Engineer: The target is a prevent-host-death protein from Barnesiella.

Target sequence: MMKIYQTRLGNLSTSVDVNGVPRRVQFLASDGVNGVFSTADEQLQRAMENSRGYGRRFKLSDIAQPASEEKIYTLVPEVRSWQDARDYLRKEPYGLSDEEVSSPALIEQAAERLNLIFSQLKKRNKR

Starting binder: SREKEREAILIALVKRIQAENPKFITDEDVDIAEKVAEEAVDNGIKPSPIDYLMKKFNEKKAAQ

Co-folded model of the target and the binder:
Amino acid sequence: MMKIYQTRLGNLSTSVDVNGVPRRVQFLASDGVNGVFSTADEQLQRAMENSRGYGRRFKLSDIAQPASEEKIYTLVPEVRSWQDARDYLRKEPYGLSDEEVSSPALIEQAAERLNLIFSQLKKRNKR
Amino acid sequence: SREKEREAILIALVKRIQAENPKFITDEDVDIAEKVAEEAVDNGIKPSPIDYLMKKFNEKKAAQ
Repeated sequence: MMKIYQTRLGNLSTSVDVNGVPRRVQFLASDGVNGVFSTADEQLQRAMENSRGYGRRFKLSDIAQPASEEKIYTLVPEVRSWQDARDYLRKEPYGLSDEEVSSPALIEQAAERLNLIFSQLKKRNKR
Repeated sequence: SREKEREAILIALVKRIQAENPKFITDEDVDIAEKVAEEAVDNGIKPSPIDYLMKKFNEKKAAQ
């Protein structure tokens, strides 16, 4: 389940203890004030919500859709092949070049950067 | 309210800190900015002009 956290402190970089191990959480703010960080890691979620900074420096986002807990990612189930992924990424609104989508690794990097999930894509590391 | 005024000062400071250093703002920076904001509210200082508050922030950071 994906949760989205927000901060009013811009690009906040804060440390959260996850079972005694410090983990860095980095919010990104396009407007320089309203930072967001999302995670599906339930250990991290619990650690953040129980941390000293919760409610002071960040909180669960009021605007996000936490109940359904899709990531703030776009699901693209119509993409079923690497060629479909290339075609999808090359058209509007993304407009990527042939070079930017020239390999499966680059396609995966672009999807991660653009918050896209090719949920039906047959990709198998060594499978 | 006093809490709203402190918050406004804190946000203004963070905005200025990031404009001068467009990297991540750390927990330590926030600790200092919160102290500056609390002192400003106690002394009736408004979030504008931010230059005075930024000077206080830099003084406290340098004292660390």

All structures and binding effects here are computed, not measured, and may be mistaken.

The first mutant is Q18L+P47A. Binder Q18, in helix 1, rests against target N11, while loop residue P47 has no steady target contact. Is predicted binding better or worse than the starting design's?

Analyst: Better, so this becomes the parent. L18 lies against target G10, A47 makes no lasting contact, and binder K23 gains a backbone hydrogen bond to target N11. Leucine may cover this target loop at less cost than burying a polar amide, though P47A could also contribute.

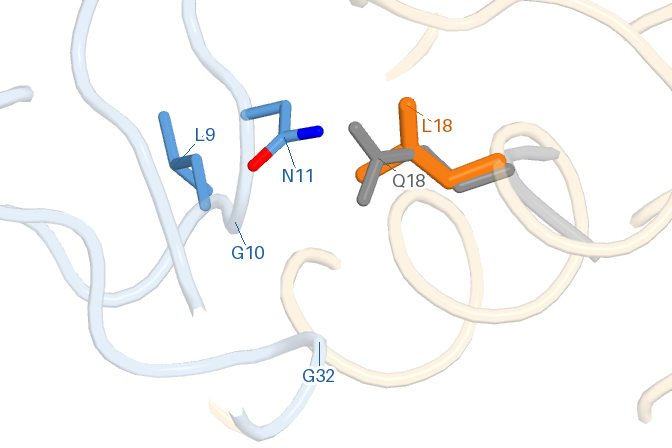
Q18L near target L9, G10, N11 and G32, with the old binder overlaid on the new pose; old side chains are gray, new ones orange and target residues blue. Here and below, any dashes link polar atoms that lie close in one sampled model; the description keeps to bonds found in a majority of the models.

Engineer: Next is K23V+I25Y+V30T. In the binder's loop, K23 bonds to target N11, and I25 pairs backbones with target N11 and S13 while touching L12. V30, in helix 2, meets target L9 and R57. Does predicted affinity rise or fall?

Analyst: It falls sharply, and the parent stays. No reliable complex emerges. Tyrosine may crowd the backbone pairing, or threonine may be too polar beside target L9.

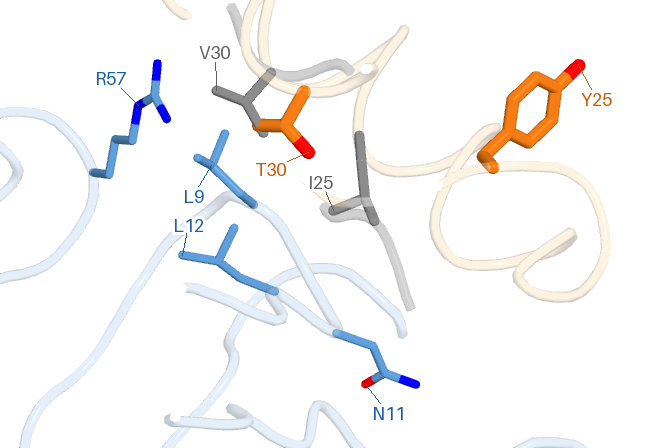
I25Y and V30T placed on the parent's pose, near target L9, N11, L12 and R57.

Engineer: K23G+E34D changes that same loop lysine and shortens binder E34, which forms salt bridges from helix 2 to target R56 and R57. Suppose I say it impairs predicted recognition. True?

Analyst: Not true; recognition is predicted to improve greatly, making this the parent. G23 keeps the backbone bond to target N11, and D34 bridges only to R56. The contacts don't explain the gain, but glycine may let the loop adopt a backbone shape that other residues find strained.

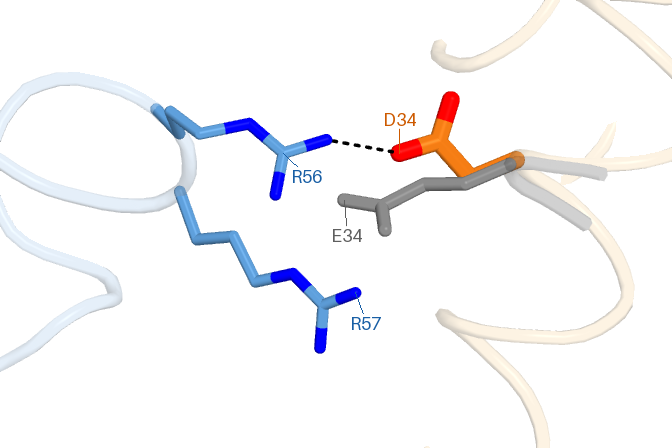
E34D beside target R56 and R57.

Engineer: How about E7K+D34E+P49N? Binder D34 pairs with target R56. In this parent, neither E7 in helix 1 nor loop residue P49 holds a steady contact. Better or worse?

Analyst: Predicted binding is better, and all three substitutions carry forward. K7 hydrogen-bonds to the backbone of target R56, E34 again reaches both R56 and R57, and N49 stays off the target. Binder R6 also no longer sits near the like-charged target R56. Any of these changes could help. Since glutamate returns without apparent harm, G23 looks the likelier source of the previous gain.

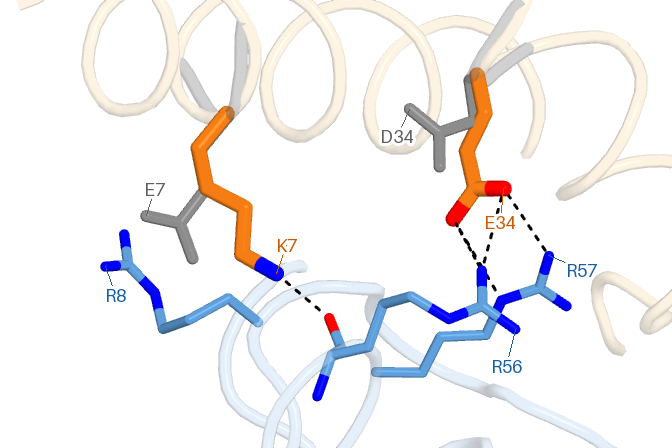
D34E and E7K with target R8, R56 and R57.

Engineer: In G23T+D31S, the binder gives up the glycine bonded to target N11 and a helix 2 aspartate that forms a salt bridge with target R57. Does it gain or lose affinity?

Analyst: It is predicted to lose a great deal, so the parent stands. T23 retains the backbone bond, while S31 offers target R57 a neutral hydrogen bond in place of a charge pair. That exchange could be costly, as could a branched residue in the loop.

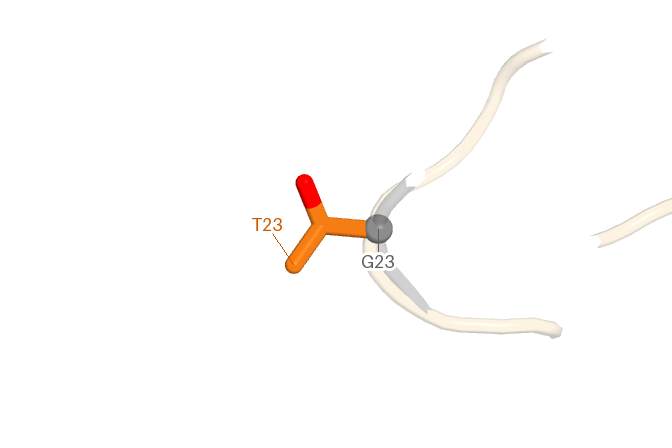
G23T, with no target residue close enough to be drawn.

Engineer: Take V14Y+E34Q. Binder V14, in helix 1, touches target L9, and E34 pairs with target R56 and R57. Would it be true to say recognition suffers?

Analyst: True, severely so in the prediction, and the substitutions are dropped. The mutant has no dependable placement on the target. Tyrosine may be too large for valine's space, and glutamine lacks the charge that complements the arginines.

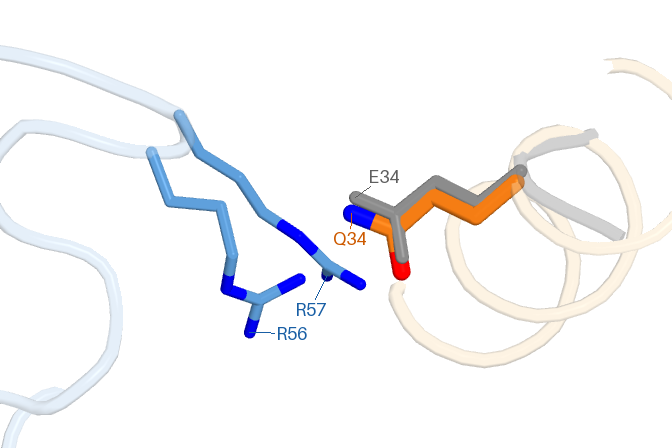
E34Q placed on the parent's pose, beside target R56 and R57.

Engineer: Now F24A+D27E. Binder F24, in the loop, spreads across target N11, S13, Q26 and L28. D27, in helix 2, nestles against target T14, hydrogen-bonds to it and to the S15 backbone, and forms a salt bridge with R57. Does binding come out better or worse?

Analyst: Much worse by prediction, with no trustworthy bound structure, so we keep the parent. Alanine cannot cover the surface the ring does. Glutamate preserves the charge, but its extra carbon may push the carboxylate past its partners.

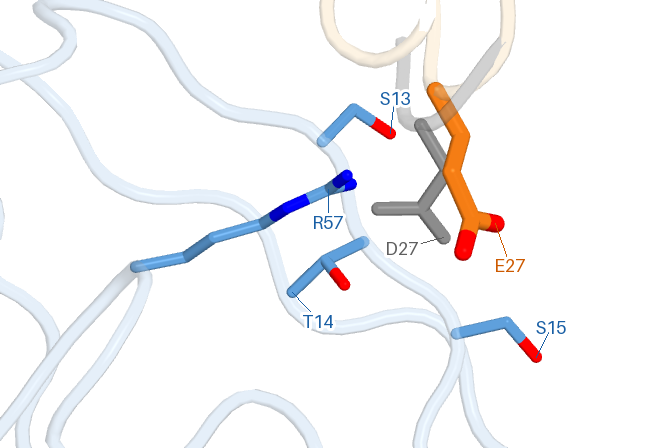
D27E placed on the parent's pose, near target S13, T14, S15 and R57.

Engineer: G23R+D31E+E34P alters the glycine at target N11 and both binder acids that follow D27 along the target's R56 and R57. Is affinity gained or lost?

Analyst: The predicted loss is large, and the parent remains. How this mutant would sit is unclear. Proline removes a charge and lacks the backbone NH that a helix needs, so it may disrupt helix 2. The other substitutions can't be judged separately.

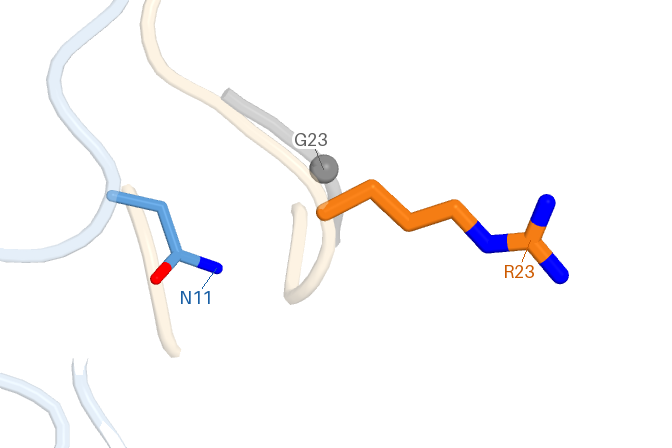
G23R placed on the parent's pose, near target N11.

Engineer: V14M+G23L replaces the binder's valine against target L9 and its glycine at target N11. My claim is that predicted recognition is impaired. True?

Analyst: True, and heavily; neither substitution is kept. No convincing complex is predicted. Methionine may be too long for the space by target L9, and leucine may restrict the binder's loop.

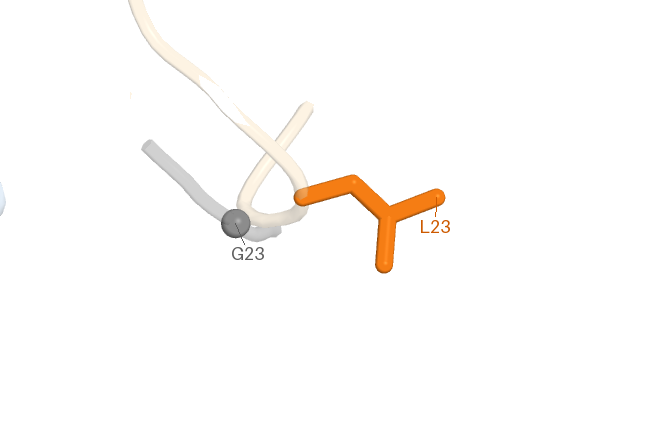
G23L, with no target residue near enough to be drawn.

Engineer: Consider K7E+D27N+D31Y. Binder K7 bonds to the target's R56 backbone, D27 engages T14, S15 and R57, and D31 also pairs with R57. Is binding better or worse than the parent's?

Analyst: Far worse in the prediction, which leaves the binding geometry unsettled and the parent in place. Both acids facing target R57 become neutral, probably weakening the attraction there. Glutamate also cannot donate a hydrogen bond as lysine does.

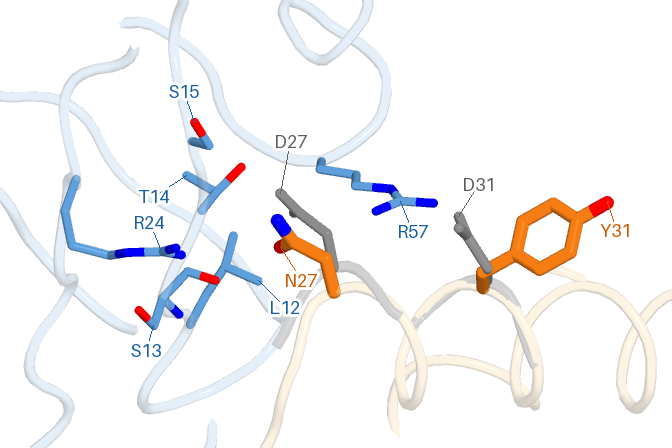
D27N and D31Y placed on the parent's pose, near target T14, S15, R24 and R57.

Engineer: With T26S+V30L, binder loop residue T26 only grazes target S13, while V30 sits against target L9 and R57. Which way does affinity go?

Analyst: Steeply down, as predicted, so the parent is unchanged. S26 still just brushes target S13, and L30 adds target L12 to valine's contacts. More contact need not mean a better fit: leucine may wedge the surfaces apart, or serine may support the loop less well.

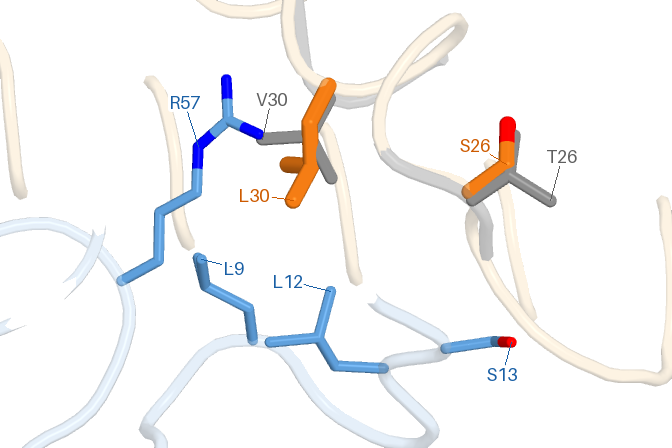
V30L and T26S with target L9, L12, S13 and R57.

Engineer: V14M+I25V changes the binder's valine at target L9 and the isoleucine that touches target L12 and pairs backbones with N11 and S13. True or false: recognition is impaired?

Analyst: True; the predicted impairment is large, and the mutant is set aside. M14 and V25 keep the same partners, so the contacts offer no explanation. Perhaps the fit is sensitive to size, with methionine too long or valine too short.

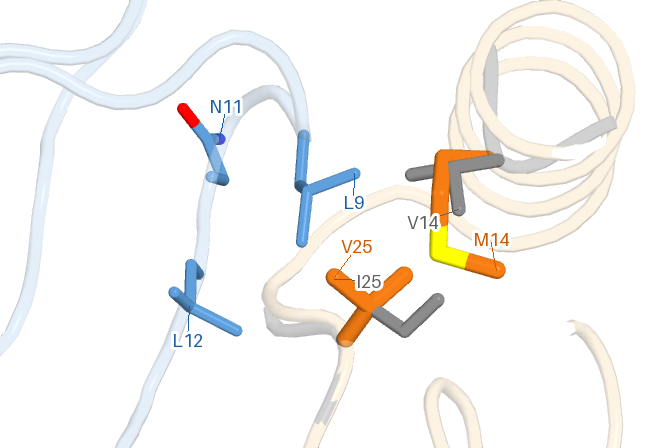
I25V and V14M with target L9, N11 and L12.

Engineer: Then I11N+K15E+E34F. In helix 1, binder I11 leans on target R8 and K15 on target V33, while E34 pairs with the target's R56 and R57. Better or worse?

Analyst: Predicted binding is much worse, without a credible docked arrangement, and the parent holds. Asparagine offers little nonpolar surface to the stem of target R8, and phenylalanine cannot form salt bridges. The charge reversal at binder position 15 may add to the cost.

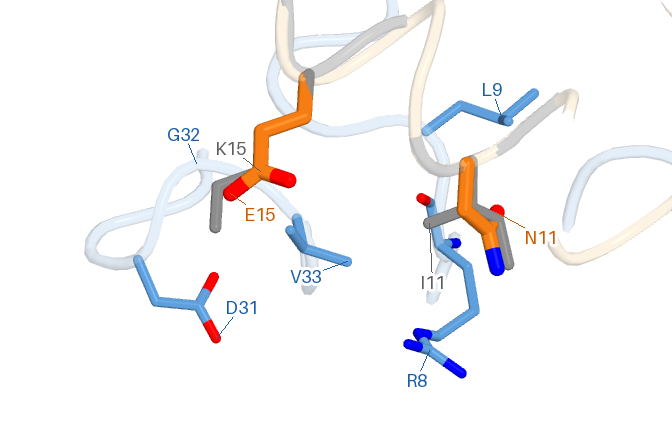
I11N and K15E placed on the parent's pose, near target R8, L9, D31, G32 and V33.

Engineer: K7E+I11Q replaces the binder's lysine at the target's R56 backbone and its isoleucine against target R8. Does this one gain or lose affinity?

Analyst: It loses much of its predicted affinity and isn't carried forward. E7 forms a salt bridge with target R8, and Q11 touches R8 and hydrogen-bonds to its backbone. However, binder K15 loses target V33, and binder L18 loses target N11. Helix 1 may shift, trading useful packing for polar bonds.

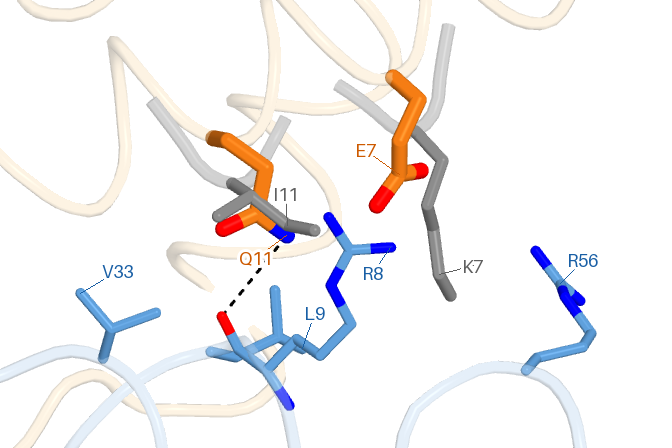
I11Q and K7E with target R8, L9, V33 and R56.

Engineer: In L18F+G23K+M54K, binder L18 currently covers target G10 and N11, G23 bonds to N11, and M54, in helix 3, has no steady target contact. Is it fair to expect impaired recognition?

Analyst: Yes, the predicted damage is large, so the parent continues. F18 only skims target N11, and neither new lysine holds a contact. The ring may fit poorly where leucine lies, the loop may miss its glycine, or K54 may unsettle the binder's fold.

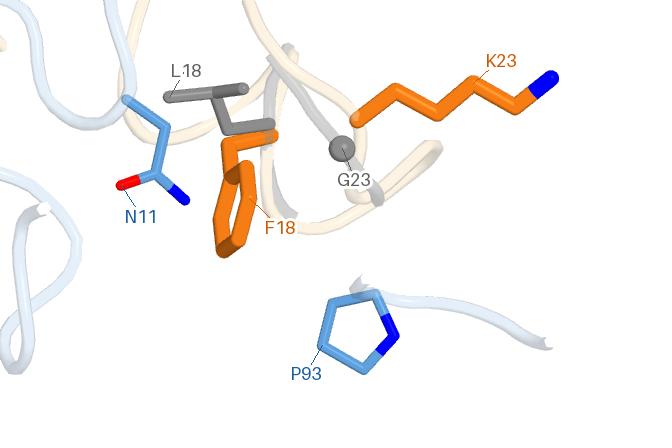
L18F and G23K with target N11 and P93, the old binder overlaid on the new pose.

Engineer: What about I11K+V30F? Binder I11 lies along target R8, and V30 meets target L9 and R57. Does binding get better or worse?

Analyst: It is predicted to be far worse, with no well-defined complex, and the parent stays. Lysine brings a positive charge beside target R8, and phenylalanine may overfill valine's space. Given the threonine and leucine mutants too, binder position 30 seems to want something both small and nonpolar.

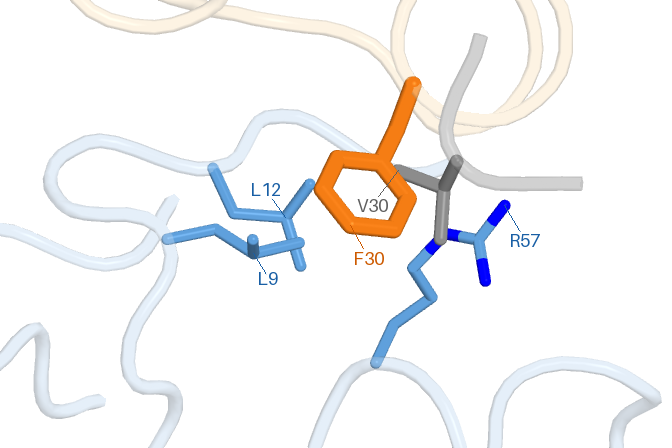
V30F with target L9, L12 and R57.

Engineer: I11L+L18F+G23R changes the binder residues at target R8, at G10 and N11, and at the loop's bond to N11. Is there a gain or a loss of affinity?

Analyst: A large predicted loss, so none is adopted. L11 touches target R8 and V33, F18 moves to target G32, and R23 hardly reaches target N11. Binder I25 also loses target L12, suggesting that the changes disturb how the loop is seated.

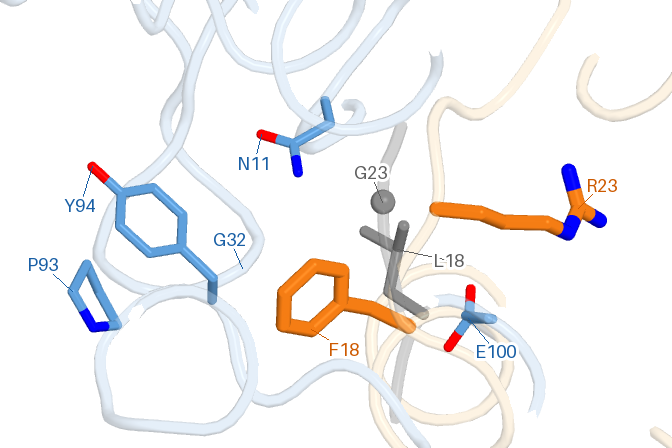
L18F and G23R with target N11, G32, P93, Y94 and E100, the old binder overlaid on the new pose.

Engineer: I11N+F24Y+D27E involves binder I11 at target R8, F24 across target N11, S13, Q26 and L28, and D27 at target T14, S15 and R57. Say it impairs recognition. True?

Analyst: True; predicted recognition drops greatly, and the parent is retained. The bound arrangement is too uncertain to read. Tyrosine's hydroxyl may not be accommodated, but I11N and D27E each appear in another poorly scoring mutant, so the cause stays open.

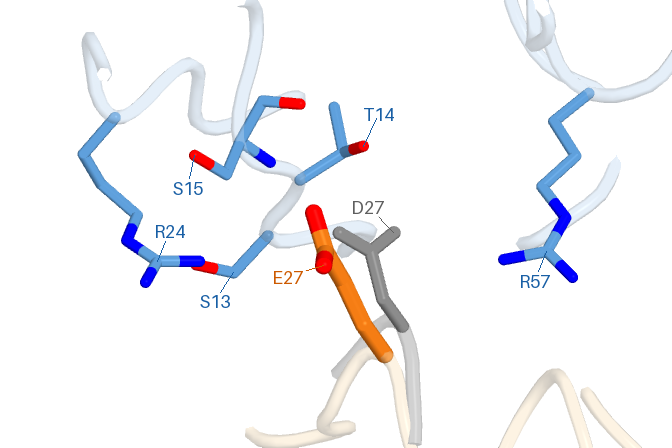
D27E placed on the parent's pose, near target S13, T14, S15, R24 and R57.

Engineer: Which design is best overall, and what does this target want from a binder?

Analyst: The best is the current parent, E7K+Q18L+K23G+P47A+P49N relative to the start. It has a confidently modelled interface and far better predicted binding.

Its sequence is: SREKERKAILIALVKRILAENPGFITDEDVDIAEKVAEEAVDNGIKASNIDYLMKKFNEKKAAQ

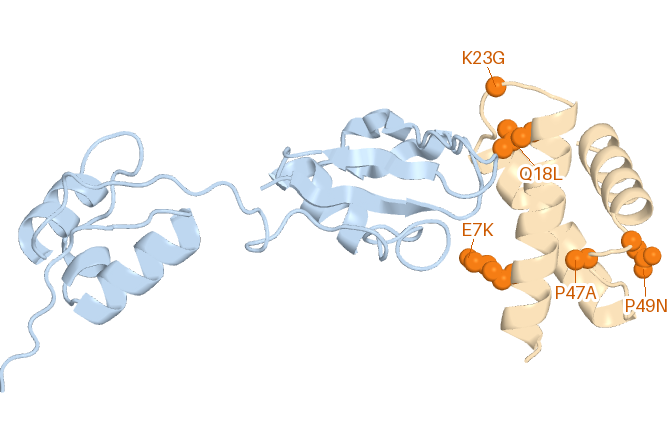
The whole final complex, with the target pale blue, the binder pale orange and side chains that differ from the start as orange spheres.

Every mutant combines substitutions, so preferences at single positions are inferences. In the binder's loop, the predictions favor glycine at 23, phenylalanine at 24 to cover the target surface around S13, Q26 and L28, and isoleucine at 25, pairing backbones with target N11 and S13.

Around the target's R8 to N11 stretch, they favor closely fitting aliphatic side chains: binder I11, V14, L18 and V30, alongside L10, which is never varied. Binder K7 supplies a hydrogen bond to the target's R56 backbone, and K15 rests against target V33.

On helix 2, they favor acids facing target R56 and R57: short aspartates at 27 and 31, and glutamate or aspartate at 34, with D27 also bonding to target T14 and S15.

The predictions argue against neutralizing those acids, replacing G23, enlarging the residues at 14, 18 or 30, and putting polar residues at 11, even when a substitution adds new contacts.